# Fitting a minibinder to SixA, swap by swap

A tryptophan sits on a strand near the end of SixA, a phosphohistidine phosphatase from Actinomycetota, with backbone on either side of it available for hydrogen bonding. That strand and a nearby helix, which bears an arginine, a serine and a leucine, make up the site for a 63-residue minibinder. All structures and outcomes here are computed predictions, and none comes from an assay.

The target sequence: MVKNLILIRHGKAEPGSLDQLDEERRLTHQGLDALRAPTGFARGVSLMDDSEREHAQVWVSPAVRTHQTAQALLHVIGERPLVDKGCLWEQDSVAFLDELEQSDAQTVIAVGHIPFMNDMVELLSGACIGFKPGAMAKLSLSDPLQPGCADLSWFVQGPKA

The starting binder: MKKKSLIVNDVIIFVSKEKYFEMVEYISKNLGKEVGEDGTVDLSDKDFEELLKYIREHILKGQ

At the outset, the binder's second strand pairs with the target's strand through backbone hydrogen bonds, from binder D10, I12 and F14 to target Q157, F155 and S153 respectively. The binder's second helix lies against target R43, S46 and L47.

A script picks the swaps, all of them in the binder. Each candidate is built on and compared with the reference, meaning the best design so far.

## 1. R56K and L60V

Both swaps fall in the binder's second helix. R56 hydrogen-bonds to the backbone of target S46 and rests against target S46, L47 and M48, while L60 touches target W154.

The pair is predicted to weaken binding and is dropped. No reliable bound arrangement emerges, so there are no new contacts to read. Lysine lacks arginine's broad hydrogen-bonding head and valine is shorter than leucine, and either change could be responsible.

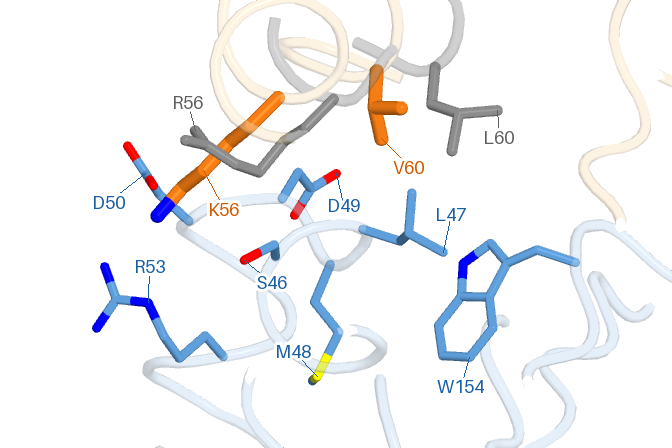
R56K and L60V, with old side chains in gray, new ones in orange, and target residues including S46, L47, M48 and W154 in blue. Here and below, any dashes link polar atoms that lie close in one sampled model; the discussion ignores those that don't recur across predictions.

## 2. D10G

Binder D10, in the loop before the pairing strand, shares a backbone hydrogen bond with target Q157 and a salt bridge with target K160.

Predicted binding is essentially unchanged, and the reference stays. Glycine only grazes target R43, F155 and Q157. Binder N9 gains a backbone hydrogen bond to target R43, while binder D45 loses its salt bridge to that arginine. The K160 bridge seems dispensable, at least when the loop can adjust.

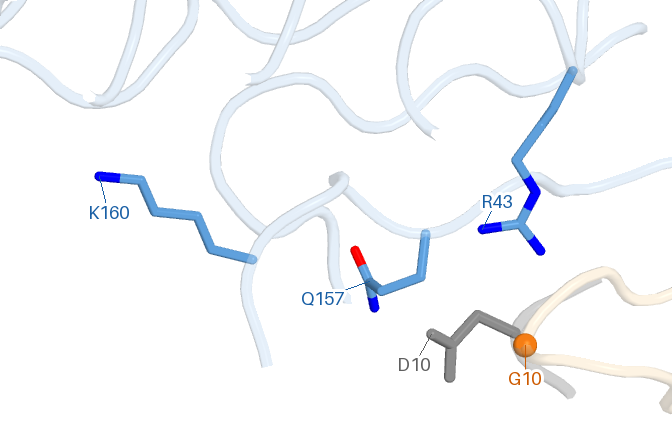
D10G beside target R43, Q157 and K160.

## 3. K2E

Binder K2 lies in the opening loop and has no lasting contact with the target.

The swap is computed to be neutral and is not kept. Glutamate finds no partner either, which probably explains why reversing the charge matters so little.

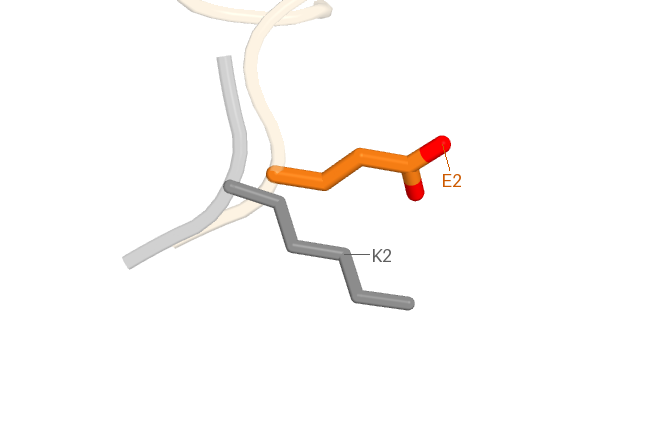
K2E, with no target residue near enough to draw.

## 4. F14W and D45E

On the binder's strand, F14 lies against target L152, S153 and W154. In the second helix, D45 forms a salt bridge with target R43.

Together the swaps leave predicted binding about where it was, so the reference holds. Tryptophan keeps the backbone bond to target S153 and touches L152, W154 and F155, and glutamate keeps the bridge. Binder I13 loses contact with target L47. Each swap preserves its position's basic chemistry, though opposing effects could also be cancelling.

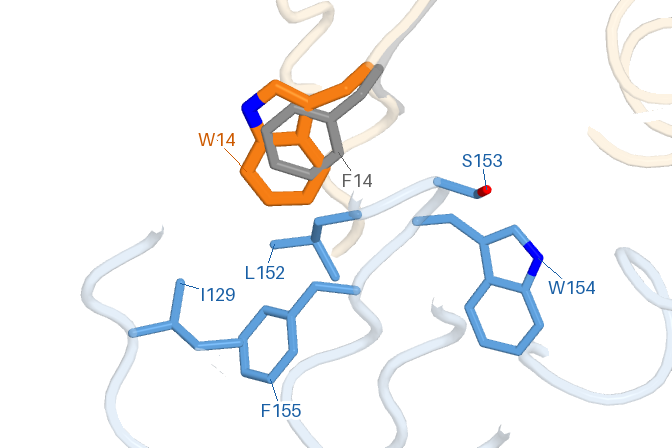
F14W among target I129, L152, S153, W154 and F155.

## 5. D10S and I13A

Serine replaces binder D10, the partner of target Q157 and K160. Alanine replaces I13, which reaches from the binder's strand to target L47.

This combination is computed to be unfavorable and is set aside, with no dependable placement on the target. Since glycine is tolerated at position 10, the missing isoleucine bulk is a plausible cause, but serine cannot be cleared.

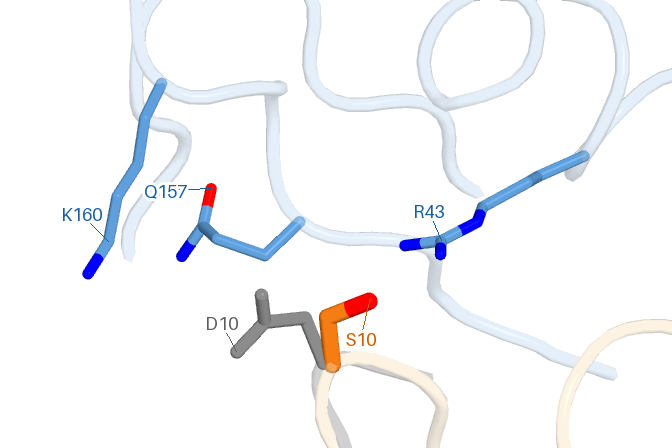
D10S near target R43, Q157 and K160.

## 6. D10L

Binder D10 now changes alone, trading the carboxylate that pairs with target K160 for a hydrophobic side chain.

Leucine is predicted to destabilize the complex, and the reference is retained. Again the binder has no well-defined position. Lost charge is an unlikely explanation, because glycine lacks it too. Aspartate and glycine both suit tight turns, so the loop's shape may be what matters.

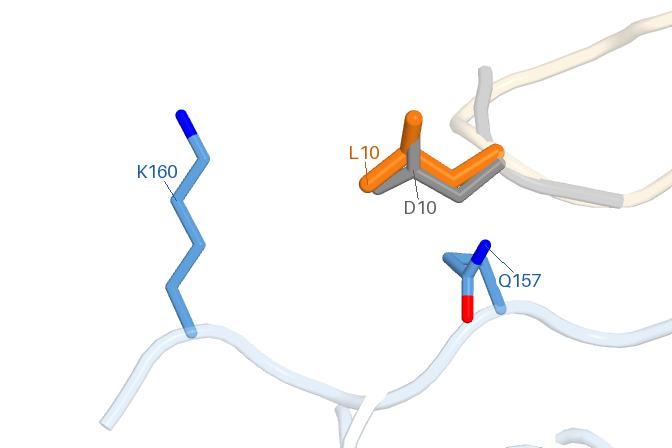
D10L next to target Q157 and K160.

## 7. F48M

Binder F48 projects from the second helix onto target R43.

Methionine is predicted to strengthen binding greatly, and this candidate becomes the reference. The new side chain still meets target R43, and binder V11 now touches that arginine too. A flexible, unbranched chain may fit along the arginine's hydrocarbon stem better than a rigid ring, letting the binder's strand settle closer.

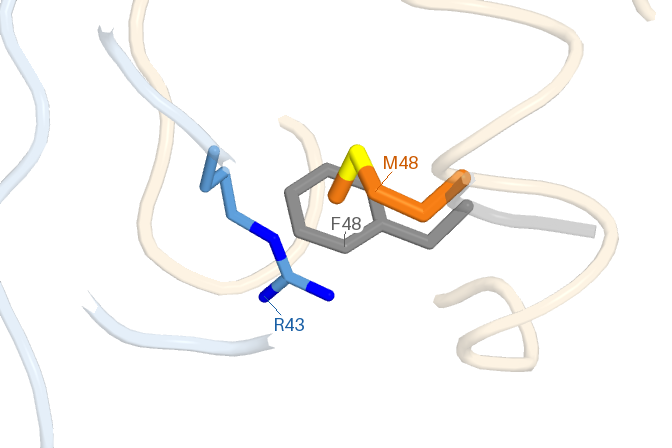
F48M against target R43.

## 8. I12W

Binder I12 sits in the middle of the strand pairing, where it both touches target F155 and hydrogen-bonds to its backbone.

The computed effect is negligible, and isoleucine stays. Tryptophan makes the same contacts. Backbone pairing needs no particular side chain, and the larger ring apparently has room here without finding anything more to grip.

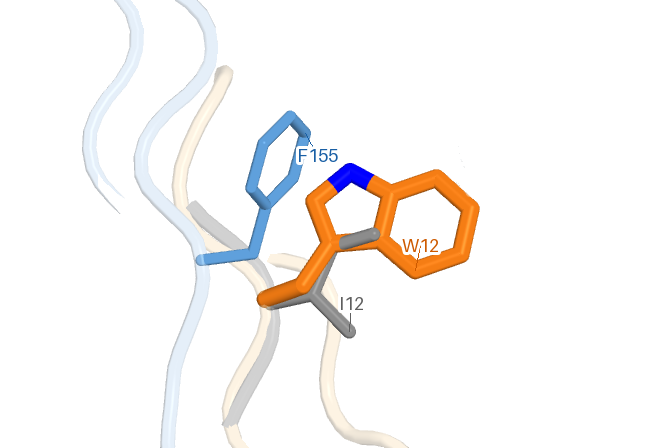
I12W alongside target F155.

## 9. L52H

Binder L52, a helical turn beyond the new methionine, nestles against target R43 and L47.

Histidine is computed to be strongly unfavorable and is discarded. It touches target S46 and L47 and hydrogen-bonds to the serine, but leaves R43. Binder D10 loses its backbone bond to target Q157 and the salt bridge it makes with target R43 in this reference, and binder I12 loses its side-chain contact with target F155. A rigid, polar ring seems to disturb the fit as far away as the strand.

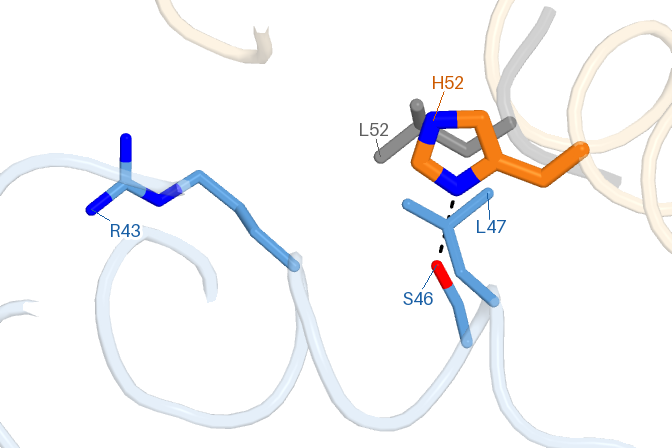
L52H with target R43, S46 and L47.

## 10. F14D

Aspartate takes the place of binder F14, whose ring covers target L152, S153 and W154.

The swap is predicted to weaken binding sharply and is not adopted. The backbone bond to target S153 survives, but the side-chain packing disappears. Binder D10 and V11 also lose their links to target R43, although D10 gains contact with target Q157. A short, charged group is probably a poor cover for this largely nonpolar patch.

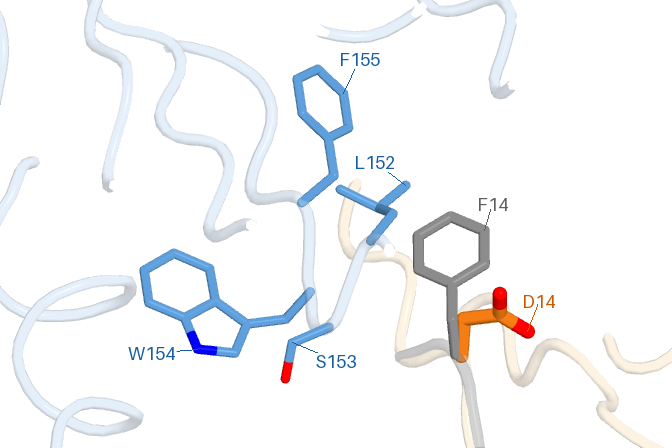
F14D facing target L152, S153, W154 and F155.

## 11. F14M and D45Y

This candidate changes binder F14, over target L152, S153 and W154, together with binder D45, the salt-bridge partner of target R43.

The two are predicted to destabilize the complex, and neither carries forward. Methionine keeps the backbone bond but lies only against target L152. Tyrosine touches target P38 and cannot form the bridge. The cost could come from thinner coverage of the strand, the lost charge pair, or both.

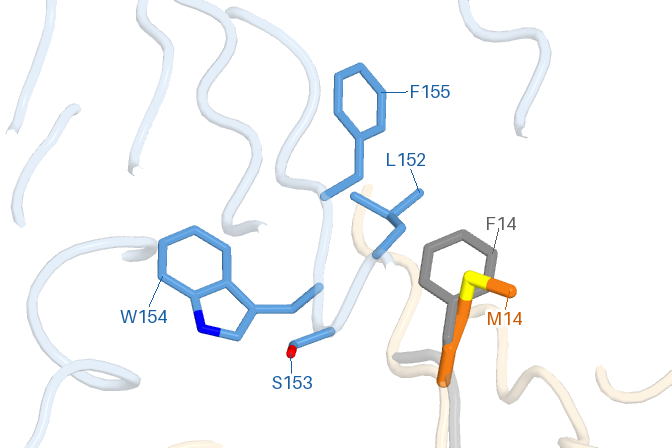
F14M by target L152, S153, W154 and F155.

## 12. F14Y

Tyrosine adds just a hydroxyl to the ring of binder F14, which rests on target L152, S153 and W154.

That addition is computed to be unfavorable, so phenylalanine remains. The contacts are the same and do not explain the result. One possibility is that the hydroxyl is partly buried without a hydrogen-bond partner.

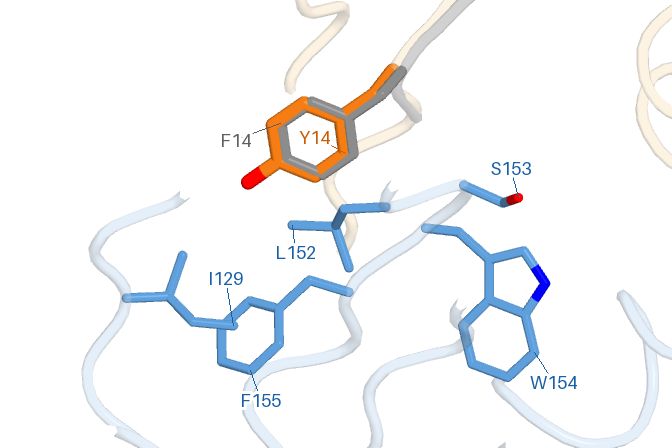
F14Y amid target I129, L152, S153, W154 and F155.

## 13. V11D and R56L

On the binder's strand, V11 touches target R43 and V156. Binder R56 bonds to the backbone of target S46 and, in this reference, lies along target L47, M48 and D49.

The pair is predicted to destabilize the complex severely and is dropped. Leucine keeps the packing but cannot make the hydrogen bond. Aspartate trades valine's contacts for a backbone bond to target Q157 and a salt bridge with target K160, and binder K3 pairs with target D151. Meanwhile, binder D10 loses its bonds to target R43 and Q157, and binder I12 its packing with target F155. The new charge pairs apparently do not compensate, though the blame cannot be divided between the swaps.

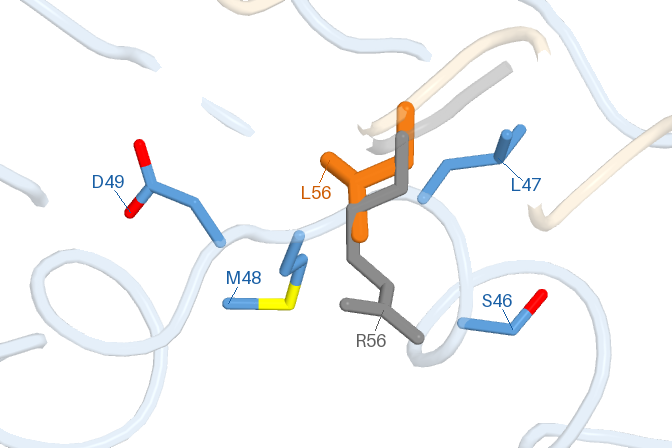
R56L along target S46, L47, M48 and D49.

## 14. L52F

Binder L52, set against target R43 and L47, becomes a larger residue that is still nonpolar.

Phenylalanine is predicted to weaken binding, and leucine stays. Like histidine, the ring meets target S46 and L47 but not R43. Contacts vanish between binder I12 and target F155, binder I13 and target L47, and binder R56 and target M48. With both rings faring poorly, shape probably matters here as well as polarity.

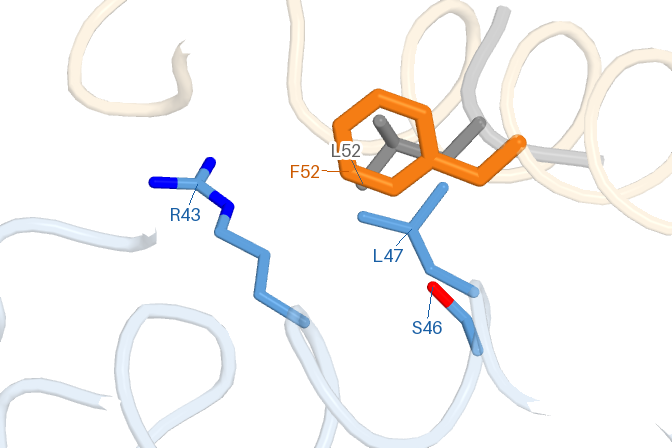
L52F near target R43, S46 and L47.

## 15. I55F

Binder I55, farther along the second helix, also touches target L47.

The swap is computed to be highly unfavorable and is left behind. Phenylalanine still reaches target L47, but binder R56 no longer does, and binder L52 picks up target S46. The ring may be too bulky for a space shared by several side chains.

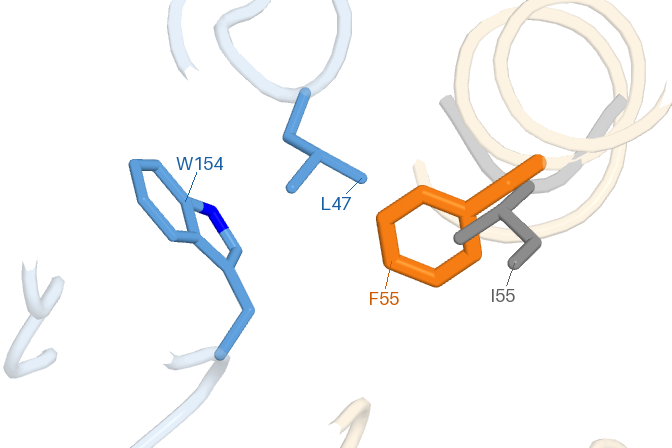
I55F with target L47 and W154.

## 16. E37P and D45E

E37 sits in a binder loop with no persistent target contact, while binder D45 pairs with target R43.

These swaps are predicted to stabilize the complex, and both enter the reference. Proline stays clear of the target, and glutamate keeps the salt bridge. Binder D10 now nestles against target R43, while binder L52 loses that contact. Proline may stiffen its loop, and glutamate generally suits helices better than aspartate. Neither is tested alone, so the gain belongs to the pair.

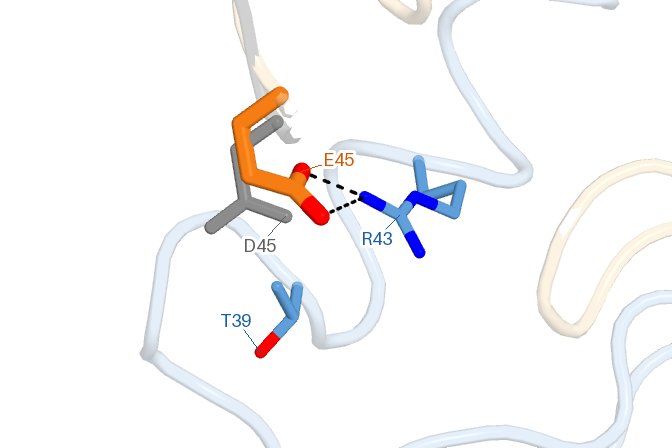
D45E beside target T39 and R43.

## 17. E49F

Binder E49 lies in the second helix, next to the methionine, and makes no regular contact with the target.

Phenylalanine is predicted to strengthen binding, giving a new reference. Its ring settles against target P38, A42, R43 and S46, and binder L52 gains contact with target R43 and S46. Binder D10 and E45 both give up their salt bridges to that arginine, and D10 its packing there too. Covering this unused surface seems to be worth more than those charge pairs.

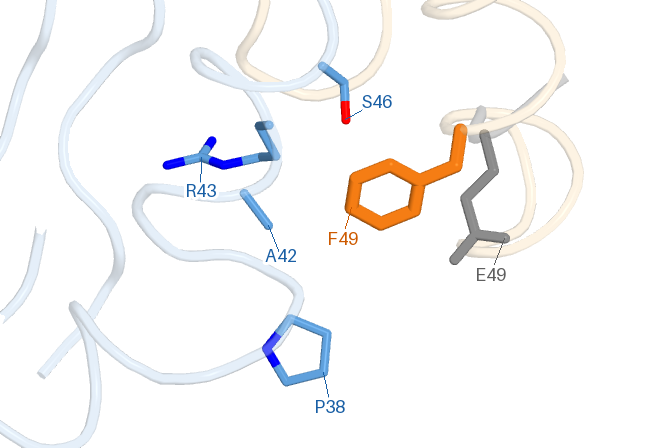
E49F against target P38, A42, R43 and S46.

## 18. R56D

Binder R56 bonds to the backbone of target S46 and lies along target L47, M48 and D49. It also sits close to a like charge, target R53.

Reversing its charge is predicted to weaken binding substantially, so arginine is kept. Aspartate touches target L47 and D49 and bonds to the backbone of D49, but loses target S46 and M48. Arginine's reach and hydrogen-bond donors likely outweigh any repulsion from R53, and aspartate brings its own like-charge problem beside target D49.

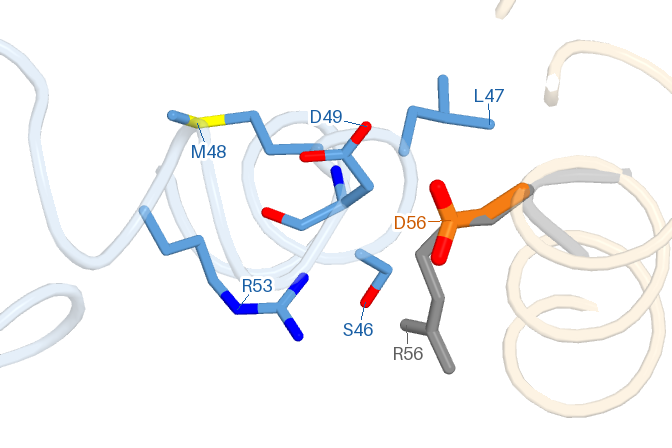
R56D among target S46, L47, M48, D49 and R53.

## 19. I55A

Alanine shortens binder I55, one of the side chains around target L47.

Predicted binding hardly moves, and the reference stands. Alanine only brushes target L47, and binder I13 loses its contact with that leucine. Taken with the phenylalanine result, this suggests that position 55 tolerates spare room much better than crowding.

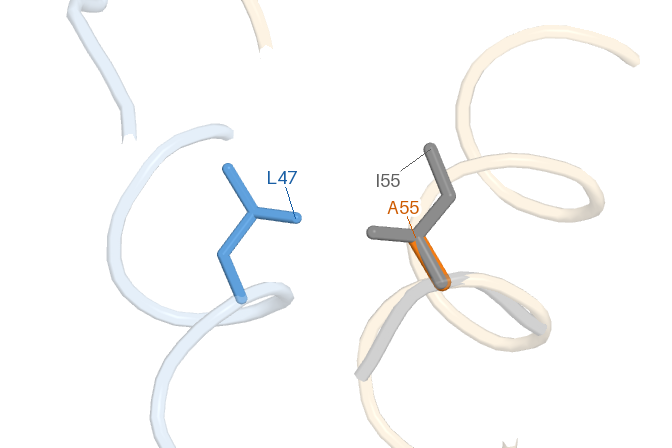
I55A opposite target L47.

## What the predictions favor

The best design overall is candidate 17, carrying E37P, D45E, F48M and E49F. It is predicted to bind far better than the starting binder, and its interface is modelled with confidence.

The final binder: MKKKSLIVNDVIIFVSKEKYFEMVEYISKNLGKEVGPDGTVDLSEKDMFELLKYIREHILKGQ

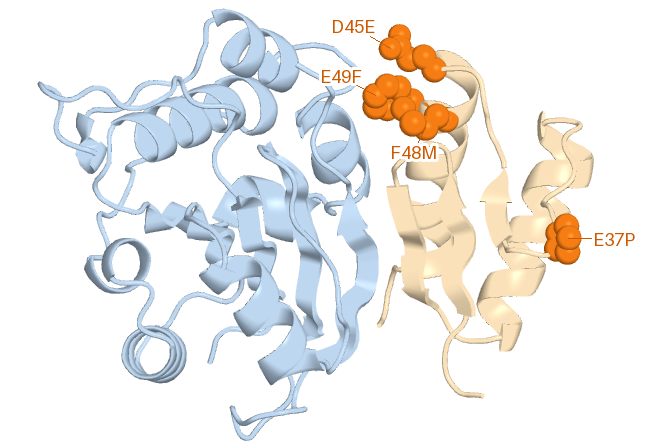
The whole final complex, with the target in pale blue, the binder in pale orange, and side chains that differ from the start as orange spheres.

Along the target's strand, the predictions favor backbone pairing from binder positions 10, 12 and 14 to target Q157, F155 and S153. Position 10 accepts aspartate or glycine, and position 12 isoleucine or tryptophan. Position 14 is best served by a largely nonpolar aromatic over target L152 and W154: phenylalanine, or perhaps tryptophan. Binder V11 and I13 add hydrophobic contacts, though neither is tested alone.

Along the target's helix, they favor well-fitted nonpolar side chains: methionine at binder position 48 against target R43, phenylalanine at 49 over target P38 and A42, and leucine at 52 against target R43, S46 and L47. Position 55 can be isoleucine or alanine. Arginine is preferred at 56, where it reaches the backbone of target S46.

The things to avoid are leucine at binder position 10, a charge or hydroxyl at 14, rings at 52 and 55, and a short acid at 56. Salt bridges appear negotiable, and the final design has none. In these predictions, SixA rewards a paired strand and snug packing around its R43 and L47.